# Mutating a helical minibinder against a Bacteroidales glycosyltransferase

The binder covers a helical surface near the C-terminus of a Bacteroidales family 2 glycosyltransferase, where tyrosines and aliphatic side chains lie among lysines and arginines. The binder has 63 residues and forms two helices joined by a loop. All structures and binding outcomes here are computed predictions, not measurements.

Target sequence: MSNISVIIPLYNKEKAISNTIQSVLNQTYTDFELIIIDDGSTDKSGKIAKEYAKVDQRIRYFRKDNGGVSSARNLGVQLSQSQWVTFLDADDELLPNNLEVLTNLISKFKVQIATANFYTFDGKQKTPRINDSHNEKVIDNFIKAMIKKEAYFGPGATIFNKSILGEKPYNENLSRYEDAEFELNLFNRYPIAISTTPVIIYHREFAELSKTRHDFKEKDFIFNMNFKNKSFWQKIKMGEYIREGITTYKETKLLKEKYGINFYYGYIYQNLVRYYNLLNKVRNKIR

Starting binder: MSEEQRRRDAIMRIIIRFFIAAYEELLRLVKDNGDDDDESRELIAELEEAIRDEEEMYEFAAQ

Folding the sequences together gives this model.
Amino acid sequence: MSNISVIIPLYNKEKAISNTIQSVLNQTYTDFELIIIDDGSTDKSGKIAKEYAKVDQRIRYFRKDNGGVSSARNLGVQLSQSQWVTFLDADDELLPNNLEVLTNLISKFKVQIATANFYTFDGKQKTPRINDSHNEKVIDNFIKAMIKKEAYFGPGATIFNKSILGEKPYNENLSRYEDAEFELNLFNRYPIAISTTPVIIYHREFAELSKTRHDFKEKDFIFNMNFKNKSFWQKIKMGEYIREGITTYKETKLLKEKYGINFYYGYIYQNLVRYYNLLNKVRNKIR
Amino acid sequence: MSEEQRRRDAIMRIIIRFFIAAYEELLRLVKDNGDDDDESRELIAELEEAIRDEEEMYEFAAQ
């Protein structure tokens, strides 16, 4: 029984999936299983993944009818035989130290969730998300830290104790911002150990233009949030998603109707935080 | 539109004007007292973006 399940939701990534699988196989930490959930690929993705599964016993390949990335991730969690889970997109590249860094964090700090730094690659240059020297610490309120831009989350850079995820951690009714709902709910409940050590490369040169898909509002978290029983910091974070709906999607009227008074509170709180941060910068600059 | 919605929108426009005025004062302070360096230029750009965001929101709330 492996200690870590690496879960790859796979859909039509024939040009990328080999590099992604190889990056998992090249890990310095070897006590893992790799679960590949083929979400009904129509290209060569499934054939490529099956060939790897034939030659490495740590790779478990499963195919399902297309149901979206959330359904693929949830099936991976249900099939996991490990205590720890990490989610890896089929077009991302783990650095060799990924699983070792993450397992050291959970052991050192006795946490249920640990995350590390990452590079983004634009086709020419790798840029680390956090440009500080090596540092490791525990953040008690990760949602607050993200709002203050003191911490960042990335899939493939984060490991979870499976016991805190449940059987369906992702909402299968969402096709956009499903990761935002997952983060909003989970990161409010647990302290998170972080490292500034980069452990994954996100390849932005293959990025999809997700901002052009406005016609699926019933499957977009921004239009389907629930403010009941949310903490103060969760509500502030949800205000950021309201602002995204206003500025990017231009759907102010729909959001006001949908969320009523919570539209106004989220908007106000987000601006208070923004103003306070800018005020501090100005004060520091002119004195 | 309901009376409650109209009241909320009127309050929202007041709040938007408050944030615009607040950001404009910060912008004035940086322009009047800041150095001509990259840090000041970036801060000016951040403040100008905040003002534009609120101006856009004001237009939506006025509809």

Residues numbered above 200 belong to the target, and all others to the binder. Each design is made from and compared with the parent, the best binder up to that point.

## 1. D53E/E54Q/M57F

The D53E/E54Q/M57F variant is predicted to bind about as well as the parent. In helix 2, E53 keeps the salt bridge to target R274 and reaches R243 and T247. Q54 retains hydrogen bonds to Y267 and N271 but loses the bridge to R243, while F57 adds I246 to the methionine's contacts. Gains and losses may cancel, and the parent is retained.

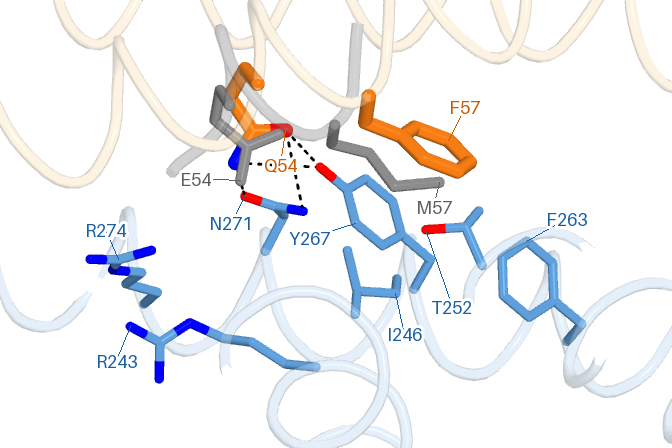
Binder mutations M57F and E54Q near target I246, T252, F263, Y267 and N271, with old side chains gray, new ones orange and target residues blue. These views use one predicted model apiece and draw its polar contacts as dashes; the description keeps to bonds found in a majority of the models.

## 2. Y23F/L26I/F60R

With Y23F/L26I/F60R, predicted affinity falls. In helix 1, F23 lacks the hydroxyl that hydrogen-bonds to target N271, and the β-branched I26 no longer reaches L278. In helix 2, R60 trades packing against T252 for a position near the like-charged K250, whose salt bridge with binder E56 disappears. Any of these changes could contribute, and none is kept.

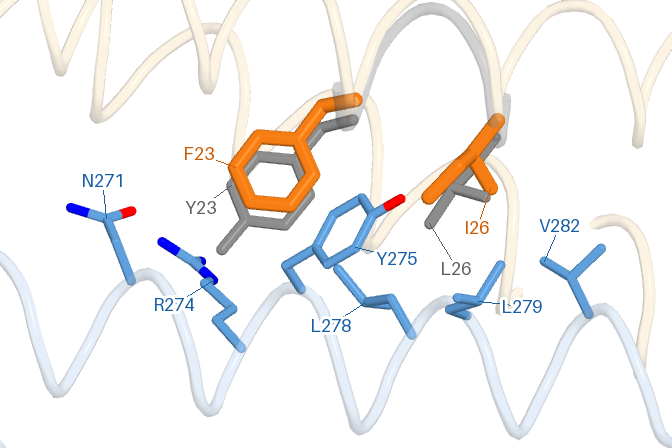
Y23F and L26I beside target N271, Y275, L278 and V282.

## 3. R8L

The R8L variant is expected to bind more strongly than the parent. Both side chains lie against target I261 and Y264, but leucine presumably suits this nonpolar patch better because it brings no charge. Nearby, binder Q5 gains contact with G260 and a hydrogen bond to the I261 backbone, although salt bridges from helix 2 to R243 and K250 are lost. This design becomes the parent.

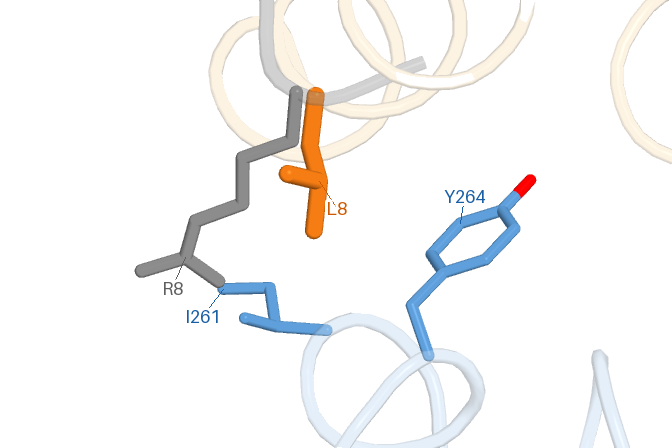
R8L at target I261 and Y264, with the old binder overlaid on the new pose.

## 4. E54N

Predicted affinity after E54N is essentially unchanged. The shorter, neutral amide keeps the contacts with target Y267 and adds a hydrogen bond to N271, while contacts at the binder's N-terminus rearrange. Position 54 appears not to need a negative charge. The parent stands.

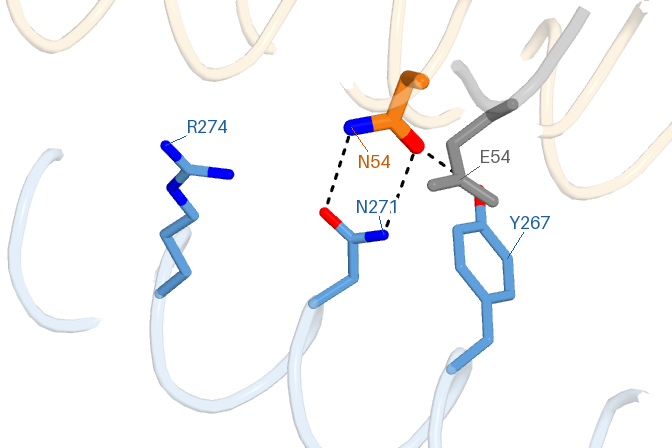
E54N among target Y267, N271 and R274.

## 5. F19I

Adding F19I should make little difference to predicted binding. Midway along helix 1, isoleucine still meets target Y267 and N271 but falls short of L272. An aromatic ring thus seems dispensable here, though the mutation offers no advantage and is not kept.

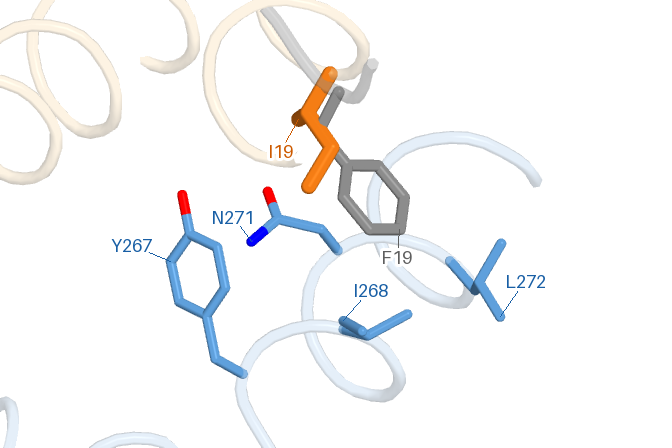
F19I facing target Y267, I268, N271 and L272.

## 6. S40A/E54N/Y58S

The S40A/E54N/Y58S variant is modelled as neither stronger nor weaker than the parent. A40 gives up the serine's hydrogen bond to target K285, N54 again bonds to Y267 and N271, and position 58 has no lasting target contact with either side chain. Since E54N alone is neutral, the other two mutations together appear to cost little. The parent is unchanged.

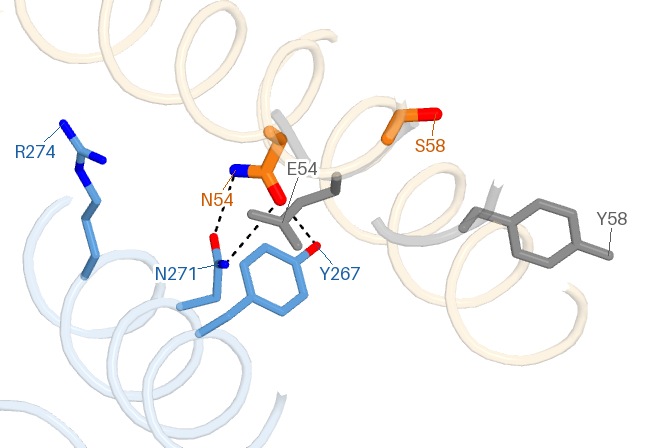
E54N and Y58S, shown with target Y267, N271 and R274.

## 7. I16K/E54F/Q63D

With I16K/E54F/Q63D, predicted affinity falls sharply. Binder I16 rests against target Y267, whereas K16 has no stable contact. F54 touches N271 but cannot hydrogen-bond to Y267, and terminal residue 63 only grazes K256 in either form. Losing both nonpolar and polar contacts with Y267 is a plausible cause, although the mutations are not separated. The design is discarded.

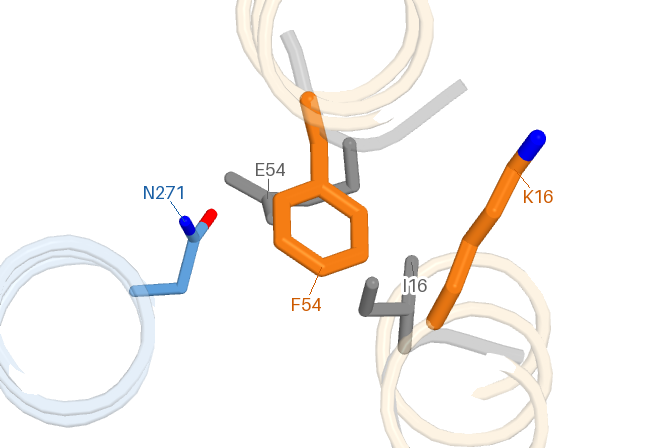
E54F and I16K with target N271, the old binder superimposed on the new pose.

## 8. M12Q/I15A/A22I

The M12Q/I15A/A22I variant is expected to bind far more weakly than the parent. Q12 still lies against target Y264 and Y267, but places a polar amide on their rings. A15 loses most of the isoleucine's contact with I268, and I22 brings more bulk against Y275. Poorer hydrophobic packing along helix 1 probably accounts for the loss, and the parent is retained.

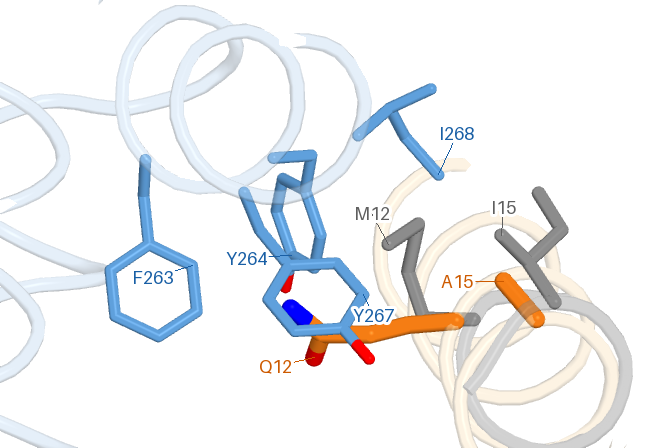
M12Q and I15A near target F263, Y264, Y267 and I268, with the old binder overlaid on the new pose.

## 9. M12L/E54N/F60L

Predicted affinity after M12L/E54N/F60L improves. L12 occupies the methionine's site against target Y264 and Y267, where a less flexible hydrophobic side chain may pack more favorably. N54 bonds to Y267 and N271, and L60 keeps T252 while releasing K253 and K256.

Elsewhere, binder Y23 gains a hydrogen bond to the N271 backbone, E49 pairs with R274 and M57 reaches I246. E54N alone is neutral, which points toward the leucines or the combination without singling out either. All three mutations enter the new parent.

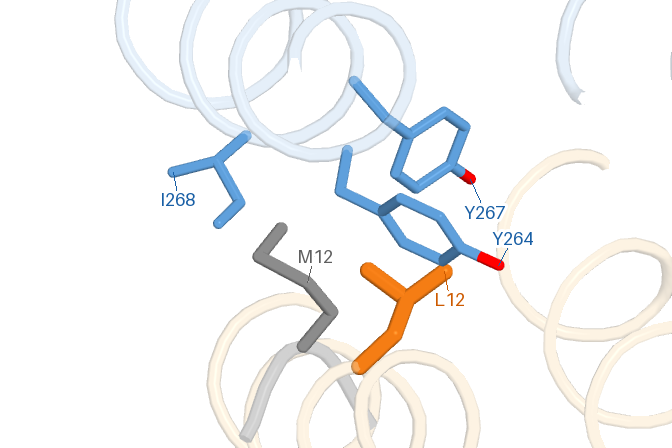
M12L against target Y264, Y267 and I268.

## 10. Q5R/A22G/D37V

Adding Q5R/A22G/D37V is predicted to make binding much weaker. Position 5 is peripheral before and after. G22 loses most of the alanine's contact with target Y275 and may destabilize helix 1, while V37 removes the loop's salt bridge from that position to K285. Binder L8, D9 and I15 also lose packing against Y264 or I268, suggesting that helix 1 sits less snugly. The design is dropped.

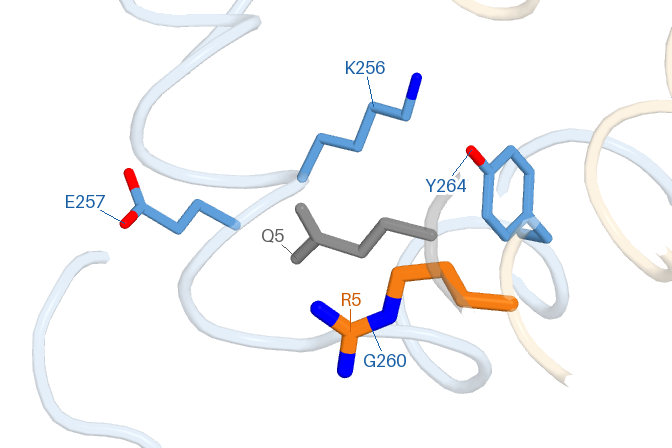
Q5R near target K256, E257, G260 and Y264.

## 11. F18P/S40A

The F18P/S40A variant is computed to be a far weaker binder than the parent. Position 18 has no persistent target contact, and position 40 only brushes K285 as serine or alanine. Because S40A is tolerated in design 6, proline is the likelier cause: it lacks a backbone NH and can distort helix 1. Consistent with this, binder L12 and I16 lose contact with target Y267. Neither mutation is carried forward.

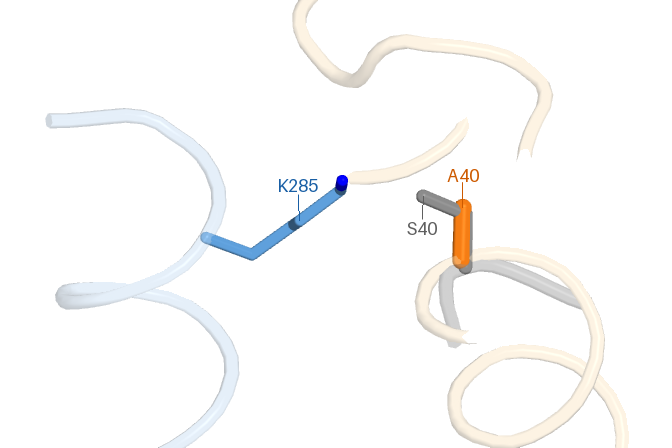
S40A beside target K285, with the old binder superimposed on the new pose.

## 12. N33A/S40A/E49Q

With N33A/S40A/E49Q, predicted affinity holds. A33, near the end of helix 1, preserves contact with target I286, and A40 remains marginal to K285. Q49 loses the salt bridge to R274, apparently at little cost, perhaps because binder D53 also pairs with that arginine. The parent stays in place.

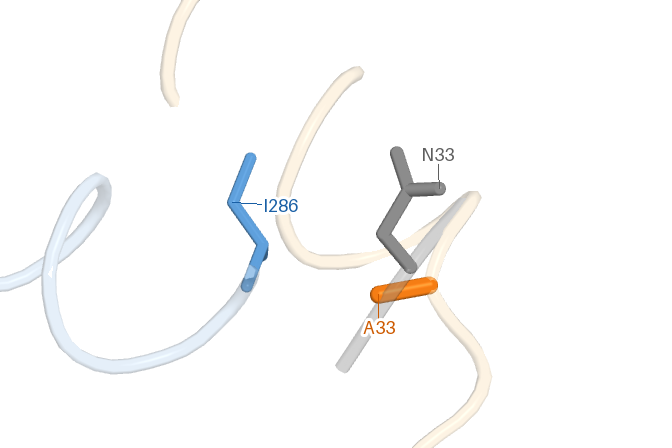
N33A next to target I286.

## 13. S40A/A61L

The S40A/A61L variant is expected to bind more tightly than the parent. A40 again makes only slight contact with target K285, while L61, near the end of helix 2, just reaches K256, which alanine does not. Binder L12 gains contact with I268, but D35 and E39 lose their salt bridges to K285.

These contacts do not clearly explain the gain. Earlier designs containing S40A show no improvement, so A61L is the likelier contributor, though it is not tested alone. Both mutations pass into the new parent.

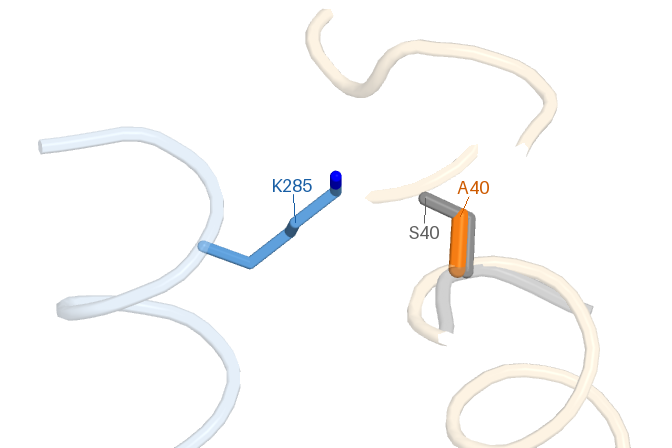
S40A and the neighboring target residue K285.

## 14. L8E/L26Y/A40Y

Predicted affinity after L8E/L26Y/A40Y is greatly reduced. E8 leaves target I261 and Y264 for K235 and Y265, and binder D9 loses its bonds to K256 and Y264. Y26 keeps the leucine's partners and adds a hydrogen bond to Y275, while Y40 lies against K285. The new contacts suggest a displaced helix 1, possibly from charge at position 8 or crowding at 26. The parent is retained.

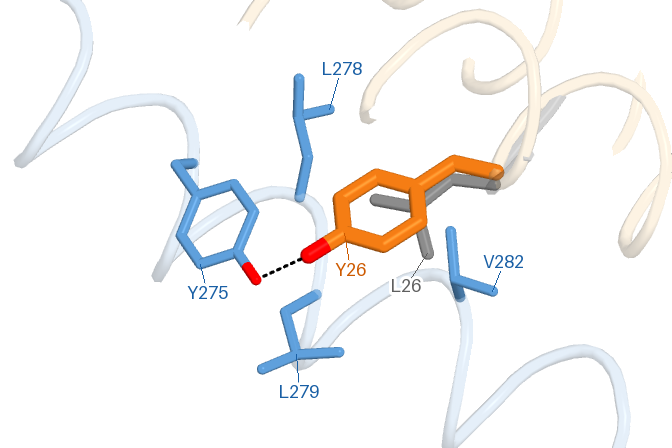
L26Y among target Y275, L278, L279 and V282, with the old binder overlaid on the new pose.

## The final binder

Design 13 is the best overall and carries R8L/M12L/S40A/E54N/F60L/A61L. It is predicted to bind far more strongly than the starting binder, and its interface is modelled with confidence.

Final binder: MSEEQRRLDAILRIIIRFFIAAYEELLRLVKDNGDDDDEARELIAELEEAIRDNEEMYELLAQ

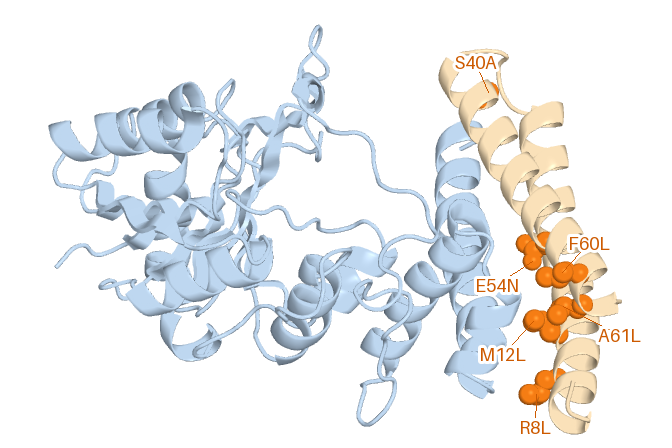
The final complex, with the target pale blue, the binder pale orange and side chains that differ from the start as orange spheres.

## What the predictions favor

The predictions favor an unbroken, largely hydrophobic face on binder helix 1. Leucines at 8 and 12 cover target I261, Y264, Y267 and I268, supported by isoleucines at 15 and 16. Position 19 accepts phenylalanine or isoleucine. Farther along, the best design retains a small A22 against Y275 and L26 against Y275, L278, L279 and V282.

Polar groups complement this face. Binder Y23 and N54 hydrogen-bond to target N271, with N54 also bonding to Y267, and D9, D37, E46 and D53 pair with K256, K285, K281 and R274, respectively. The end of helix 2 is nonpolar, with M57 and L60 against T252 and leucine at 61. Positions 33, 40 and 49 tolerate modest substitutions.

Designs predicted to bind more weakly contain charged or polar residues at 8, 12 or 16, proline or glycine within helix 1, altered side-chain size or shape at 15, 22 or 26, no hydrogen-bonding group at 23 or 54, valine in place of D37, or arginine at 60 near target K250. These features are best avoided, although each is seen only alongside other mutations.